# An antibody Fv against a DUF503 protein

Our target is a DUF503 domain-containing protein from Planctomycetota: MNLEFYKSNDTVIGIVNIRLVIRSANTLKDKRRIIKSLKDRIKNNFNVSIAETGSLDHCQYSQIGIAMVGNDNRYVNSVLSNLINLIRCANSVELVDYKLEFV

Our starting binder is this antibody Fv: VH: QVQLQQSGPRLVRPSQTLSLTCAISGDSVSSPFSLWSWIRQSPSRGLEWLGRTYRFLGPSNDYAVSVKSRITVNPDTSRNQFTLQLNSVTPEDTALYYCARLGEIGGVVTLAFFYWGQGTLVTVSS VL: QSALTQPASVSGSPGQSITISCTGTSSDVRSLNQLSWYQQHPDKAPKVLLYEVSKRPSGVSSRFSGSKSGNTASLTISGLQAEDQADYHCSSFGSGGKPVFGGGTKLTVL

Modelled complex:
Amino acid sequence: MNLEFYKSNDTVIGIVNIRLVIRSANTLKDKRRIIKSLKDRIKNNFNVSIAETGSLDHCQYSQIGIAMVGNDNRYVNSVLSNLINLIRCANSVELVDYKLEFV
Amino acid sequence: QVQLQQSGPRLVRPSQTLSLTCAISGDSVSSPFSLWSWIRQSPSRGLEWLGRTYRFLGPSNDYAVSVKSRITVNPDTSRNQFTLQLNSVTPEDTALYYCARLGEIGGVVTLAFFYWGQGTLVTVSS
Amino acid sequence: QSALTQPASVSGSPGQSITISCTGTSSDVRSLNQLSWYQQHPDKAPKVLLYEVSKRPSGVSSRFSGSKSGNTASLTISGLQAEDQADYHCSSFGSGGKPVFGGGTKLTVL
């Protein structure tokens, strides 16, 4: 079995880093509740790994990392791009910027 | 190829419920990346977004604050359609009602309404 | 009041250029990065002319262009033609990711 074949030819990993503002949050507890709800809803409806990766102690800012494993760059890009554009429609958060890249 | 076909009564009495249906072809009401909206238009208010149903992040609905206490938007997967119910109507609810969906470019949702139903003029009067 | 303000009417002669403005009047729509423009002829549904301020869907003439500066977006129609006579609406996404529409502008071609 050729280990180099398994390393690079079939598996792709997409990563998106997202910065959010939570304008409705007045306390860190408010922000954490909103971010937890968002993370749980994404996990339950998309086959992705997700975590808050920055601004953990800020009451109105958050950085979210999302990773998706797949076998087709176009498909993974489509799912992650849709997720980003649909976050723009989310009620409780405002998208500041994002960076999508493949490993 | 996505087409939206509206149906429903055109005259509703005050205090009753306005009910409209939007039948979908070329897409599924349960599509995970499609957002299904109702929008109305009147001379005094212009275009006014009322609410939406979608399955992004699980089954969800959002409503405009102005109608939130009276509105329901429901998907119907078995008939591939979605409905508007607006309770306790007054003459100020007289308008041309549209169903609409956001568009997509290259399989990615865009934040503009590319698809519209034909419109239903609903008059609320005694 | 509308969170997006448009002039009630504009007019121009065939061959000229005209500009329709759309101004965000509340903090939740001031960025306008997701602003779209719709054309609506009588008795027809609105049709997308521009999205994301300046992007044209396939099939929309390059005579339609968009820009923004501060909290004001602009639709410019160059080489004005009779069929451009219509209502024009701007729209953006406001608080809670909810769509908002401007009041609309009636364009008269003289």

The site is mostly helical. One stretch of the target presents L38, R41, I42 and N45, with F46 in the adjoining loop. Another runs from S78 to C89 and leads into a loop bearing A90 and N91. All three heavy-chain CDR loops meet this surface, while the light chain reaches target R88.

Every structure and binding outcome here comes from computation rather than experiment. I label binder residues heavy or light and number them sequentially along each chain. Each variant is built on the best design so far, which I call the template.

## The heavy loops and the helical face

We begin with heavy F33E, in CDR-H1, where the phenylalanine rests against target F46, N82 and L86. This swap weakens predicted binding. The glutamate makes a hydrogen bond to target N82 but gives up the ring's packing, and heavy V109 loses touch with target L86. In this setting, the polar bond probably cannot repay the lost hydrophobic contact.

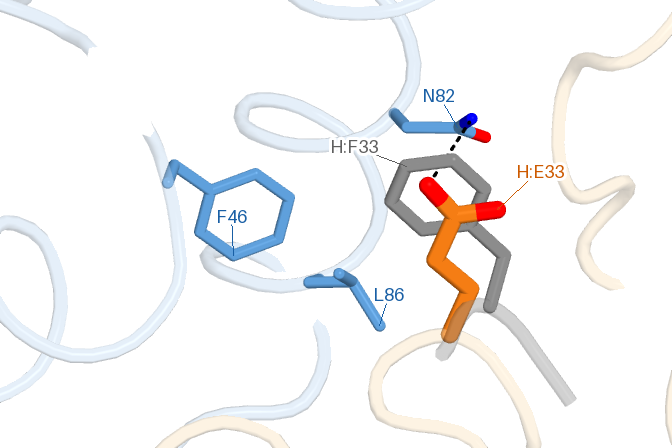
Heavy F33E, with the old side chain in gray, the new one in orange, and target F46, N82 and L86 in blue. Each close-up shows one of several predicted models, with close polar atoms joined by dashes; the discussion ignores those that don't recur across predictions.

Next is heavy F33T/V109I with light G97A. Heavy F33 covers the patch we just met, and heavy V109 touches target L86 while its backbone bonds to N82 and N85. Light G97 only grazes target R88, C89 and A90. Once these swaps are made, the binder is expected to grip more loosely than the template does. The threonine keeps only target L86, while the isoleucine adds packing on N85 and the alanine meets C89. Losing the ring may outweigh those gains, though we cannot separate the swaps.

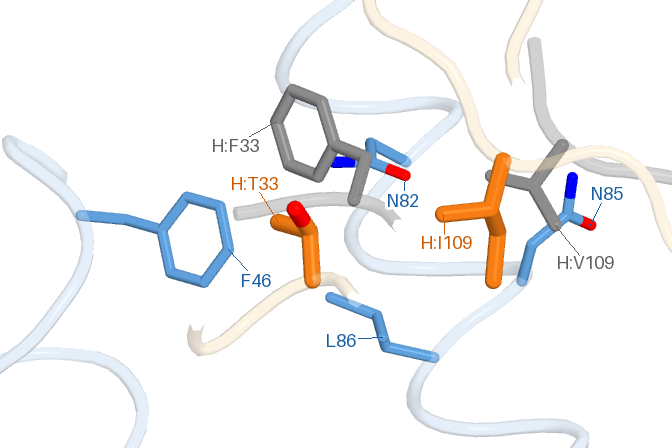
Heavy V109I and F33T beside target F46, N82, N85 and L86.

Now take heavy F56L/L102I/V108F. In the template, heavy F56 lies against target L86, heavy L102 skims C89, and heavy V108 sits on S81. For this variant, modelled binding is about steady, so we keep the template. Heavy L56 meets target F46 instead, heavy F108 meets S78, and heavy I102 finds no lasting partner. CDR-H3 gains packing on target N82 and N85, while heavy F33 loses L86. The gains and losses may simply cancel.

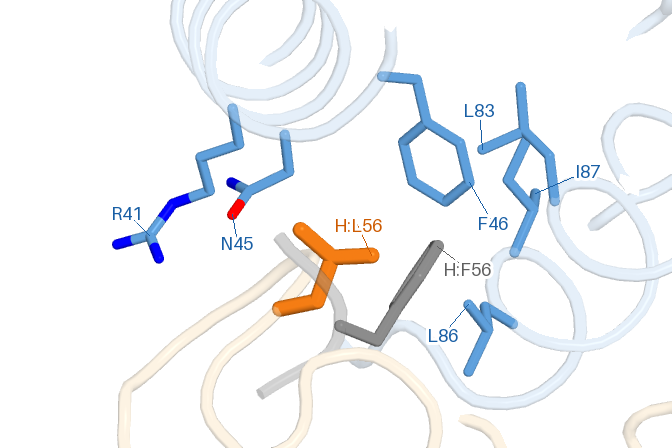
Heavy F56L among target R41, N45, F46, L83, L86 and I87.

## The flanks of the site

Over in CDR-L3, light F93L replaces a ring that only brushes target C89. This swap strengthens predicted binding, and the variant becomes our template. The leucine settles against target R88, and heavy R52 gains packing on C89, although heavy V109 loses L86. A smaller, branched side chain plausibly fits better along the hydrocarbon part of the target's arginine.

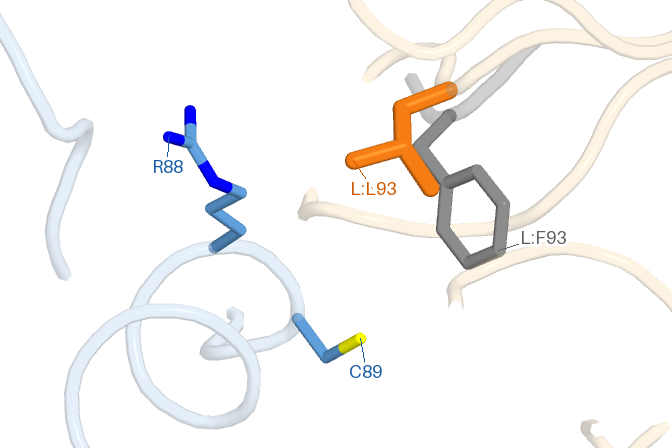
Light F93L beside target R88 and C89.

On the other flank we try heavy P32I, where the proline has no persistent contact with the target. With this swap, the binder is predicted to hold about as tightly as the template does, and the proline stays. The isoleucine reaches target N45, but heavy R52 no longer packs against C89, so one small contact may just be replacing another.

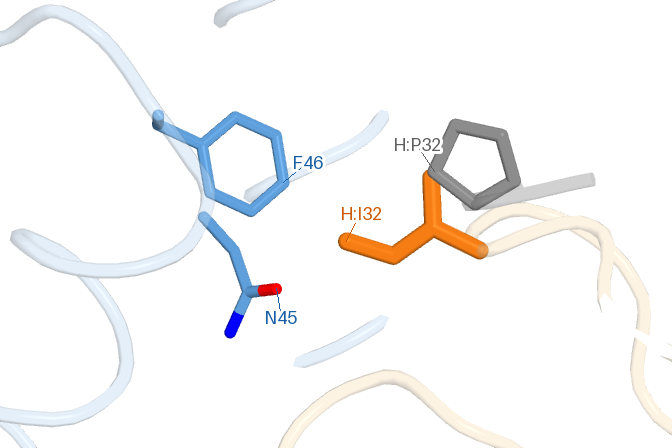
Heavy P32I near target N45 and F46.

Consider heavy F33L/L57I/G58R. Heavy F33 covers target F46, N82 and L86, heavy L57 leans on R41 and I42, and heavy G58 just reaches N45. For this combination, computed binding is far lower. The binder cannot be placed on the target with confidence, so we have no new contacts to interpret. Removing the ring could hurt, as could putting a positive charge near target R41, but both are conjecture.

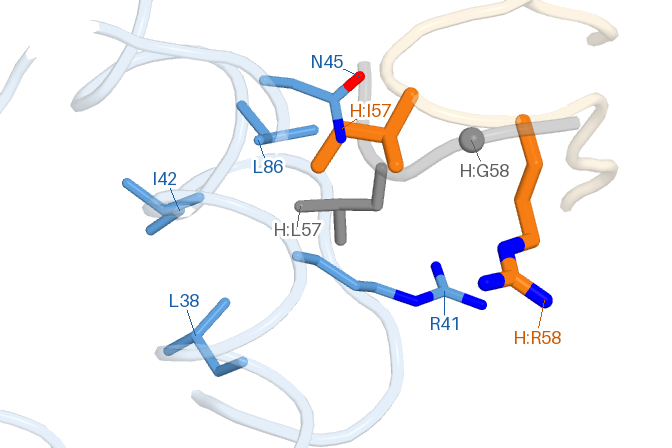
Heavy L57I and G58R with target L38, R41, I42, N45 and L86.

## Along the target helix from N82 to C89

We return to heavy F33E, now with light L93 in place. The ring again starts out against target F46, N82 and L86. Here the swap greatly weakens predicted binding. The glutamate is left with its hydrogen bond to target N82, while heavy R52 loses its packing on C89 and heavy L57 loses I42. With these neighbours, the carboxylate seems a poor substitute for the ring's nonpolar surface.

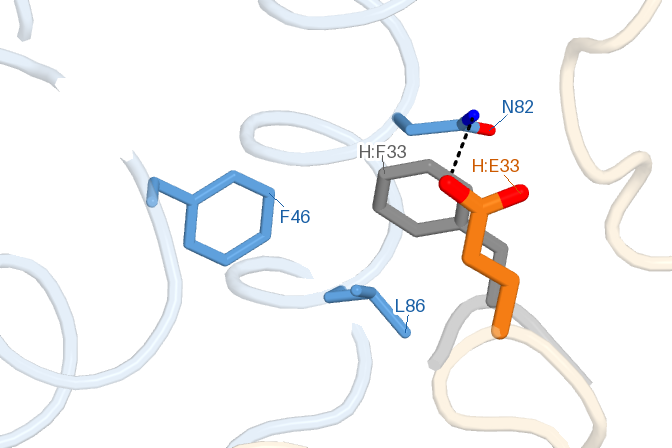
Heavy F33E beside target F46, N82 and L86.

In CDR-H3, heavy L111P replaces a leucine that lies across target R88 and C89. Once the proline is in, the modelled grip is much looser than the template's. The new residue makes no sustained contact, and the packing of heavy R52 on target C89 goes too. Proline has less reach and restricts the backbone, and either could keep it off the helix in this template.

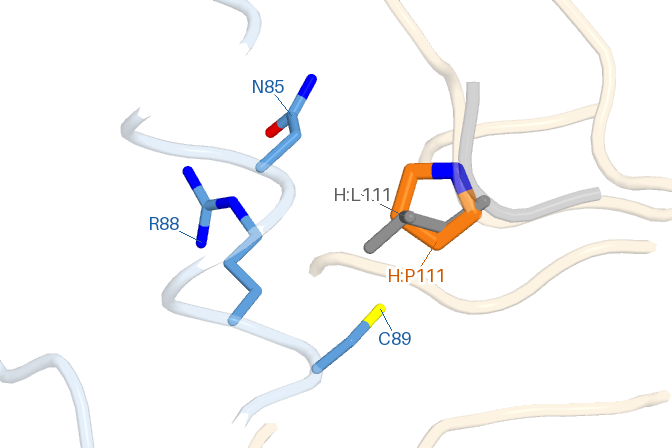
Heavy L111P with target N85, R88 and C89.

Heavy L35F enlarges a CDR-H1 side chain that touches target C89. For this swap, predicted binding is lower. The phenylalanine touches the same residue, so the contacts do not explain the result. Perhaps the ring lacks room among its present neighbours.

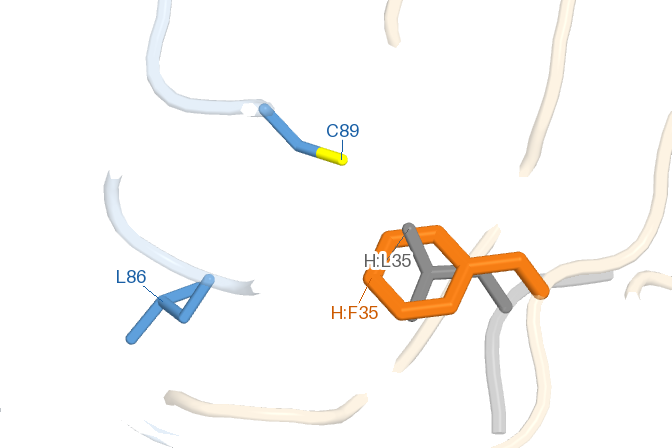
Heavy L35F beside target L86 and C89.

Light R30G removes a CDR-L1 arginine that hydrogen bonds to the backbone of target R88 and rests against E94. The swap sharply weakens computed binding. Glycine keeps neither contact, and a new hydrogen bond from heavy D62 to target N91 does not make up the difference. The arginine probably supplies both reach and a positive charge beside the acidic target E94.

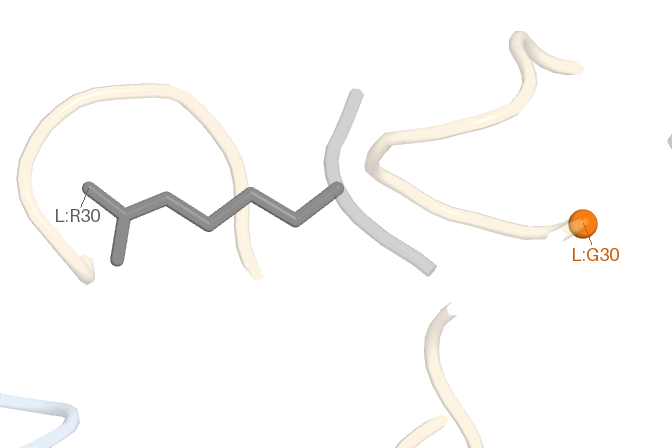
Light R30G, with the old binder laid onto the new pose and no target residue close enough to draw.

Heavy G107Q adds a side chain in CDR-H3, where the glycine's backbone bonds to target N82. With glutamine there, the binder is expected to hold less tightly than the template does. The backbone bond survives, but the side chain finds no partner. Heavy V109 gains packing on target N82, while heavy R52 loses it on C89. That exchange says little, and the loop may simply prefer glycine's backbone freedom.

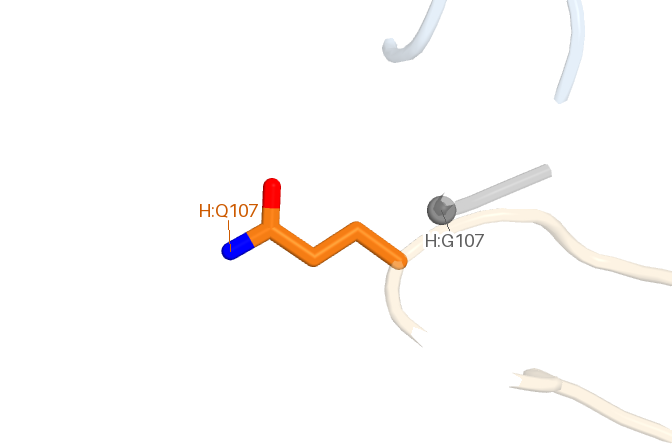
Heavy G107Q, with no target residue close enough to draw.

Now we combine heavy F33E/L35F/L111P. In the template, heavy F33 meets target F46, N82 and L86, heavy L35 meets C89, and heavy L111 meets R88 and C89. For the three together, predicted binding is higher, and this variant becomes the template, even though each swap alone is unfavorable.

Look at how the contacts differ. Heavy E33 now lies against target F46 and L86 as well as bonding to N82. Heavy F35 spans target L86 and C89, and heavy P111 reaches C89. CDR-H2 changes too: heavy Y54 meets target A90 and bonds to the backbone of N91, and heavy F56 gains I42. Heavy L57 lets go of target R41 and I42, and heavy R52 loses its packing on C89. The loops appear to settle differently as a group, perhaps because the compact proline makes room for the new ring.

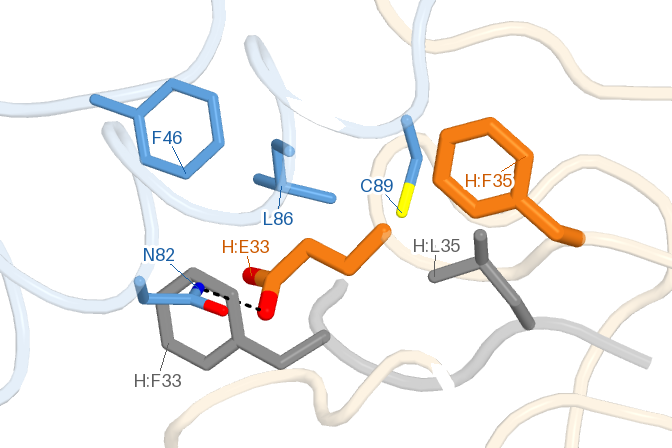
Heavy F33E and L35F with target F46, N82, L86 and C89.

Heavy E33F restores the original ring, replacing a glutamate that touches target F46 and L86 and bonds to N82. This swap weakens modelled binding, so the glutamate stays. The phenylalanine contacts target N45, F46 and L86 but cannot make the hydrogen bond. Alongside heavy F35 and P111, then, the preference at this position is reversed, probably because glutamate now provides both packing and a polar bond.

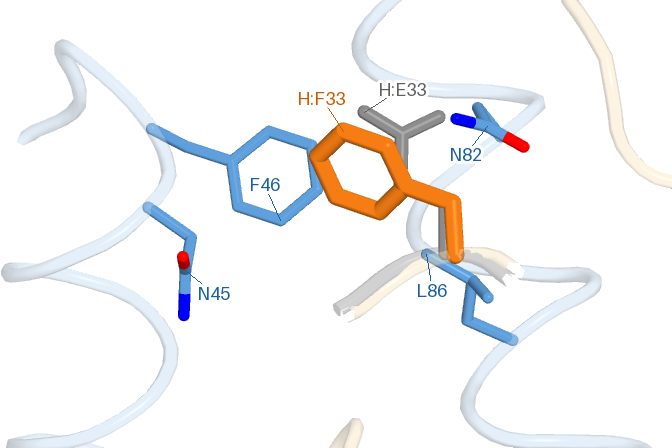
Heavy E33F among target N45, F46, N82 and L86.

## Around target R41 and N45

Take heavy P32H/F56W with light G96H. Heavy P32 now touches target N45, and heavy F56 nestles among I42, F46, L83, L86 and I87. Light G96 has only glancing contact with target C89, A90 and N91. Once these swaps are made, the predicted grip is far looser than the template's.

The tryptophan gains hydrogen bonds involving target R41 and L86 but loses L83 and I87. Heavy H32 merely grazes target R41, light H96 meets N91, and heavy E33 loses F46. The larger ring may sit less deeply in the hydrophobic patch, although either histidine could share the blame.

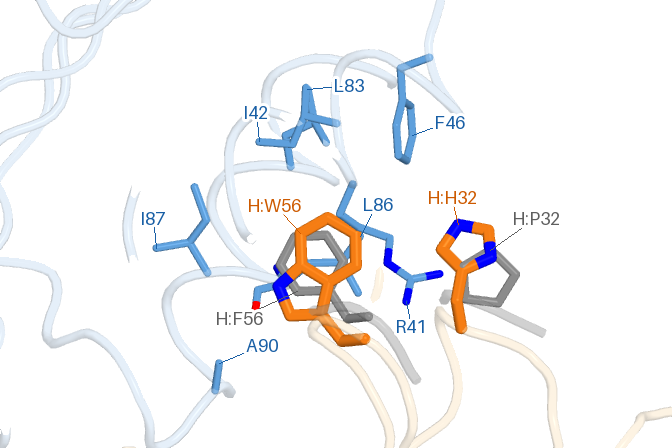
Heavy F56W and P32H with target R41, I42, F46, L83, L86, I87 and A90.

We also revisit heavy P32I, on a template whose proline already rests against target N45. For this swap, computed binding is higher, and we carry it forward. The isoleucine touches the same residue, so no new partner explains the gain. With the loop already near target N45, a branched side chain may fit more snugly, and this time no contact is lost elsewhere.

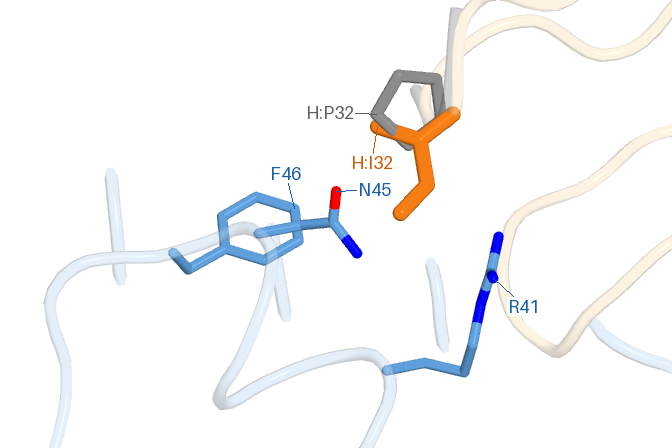
Heavy P32I near target R41, N45 and F46.

## The interface as a whole

The best design carries heavy P32I/F33E/L35F/L111P and light F93L, and is predicted to bind far better than the start: VH: QVQLQQSGPRLVRPSQTLSLTCAISGDSVSSIESFWSWIRQSPSRGLEWLGRTYRFLGPSNDYAVSVKSRITVNPDTSRNQFTLQLNSVTPEDTALYYCARLGEIGGVVTPAFFYWGQGTLVTVSS VL: QSALTQPASVSGSPGQSITISCTGTSSDVRSLNQLSWYQQHPDKAPKVLLYEVSKRPSGVSSRFSGSKSGNTASLTISGLQAEDQADYHCSSLGSGGKPVFGGGTKLTVL

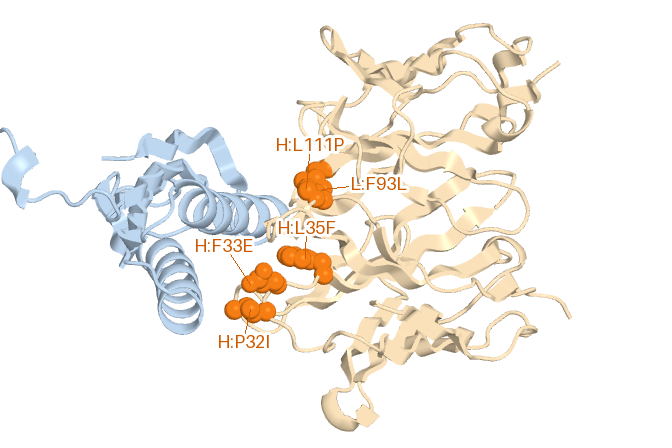
The final complex, with the target in pale blue, the binder in pale orange, and side chains that differ from the start as orange spheres.

So what does this target want? The predictions favor hydrophobic cover around target L86, with hydrogen bonds at its borders. In the confidently modelled final interface, heavy F56 covers the patch formed by target I42, F46, L83, L86 and I87. Heavy E33 and the backbone of heavy V109 bond to target N82, while heavy Y54 and D62 bond to N91.

At heavy 33, 35 and 111, the predictions favor glutamate, phenylalanine and proline as a set, and the original residues do better than any one of those swaps alone. With that set in place, they favor isoleucine at heavy 32, against target N45. Near target R88, they prefer leucine to phenylalanine at light 93.

They argue against stripping the arginine from light 30 or putting glutamine at heavy 107, each tested on an earlier template. More tentatively, they disfavor tryptophan at heavy 56 and arginine at heavy 58, which appear only alongside other swaps. Above all, they favor choosing neighbouring side chains together, because the same swap can hurt on one template and help on another.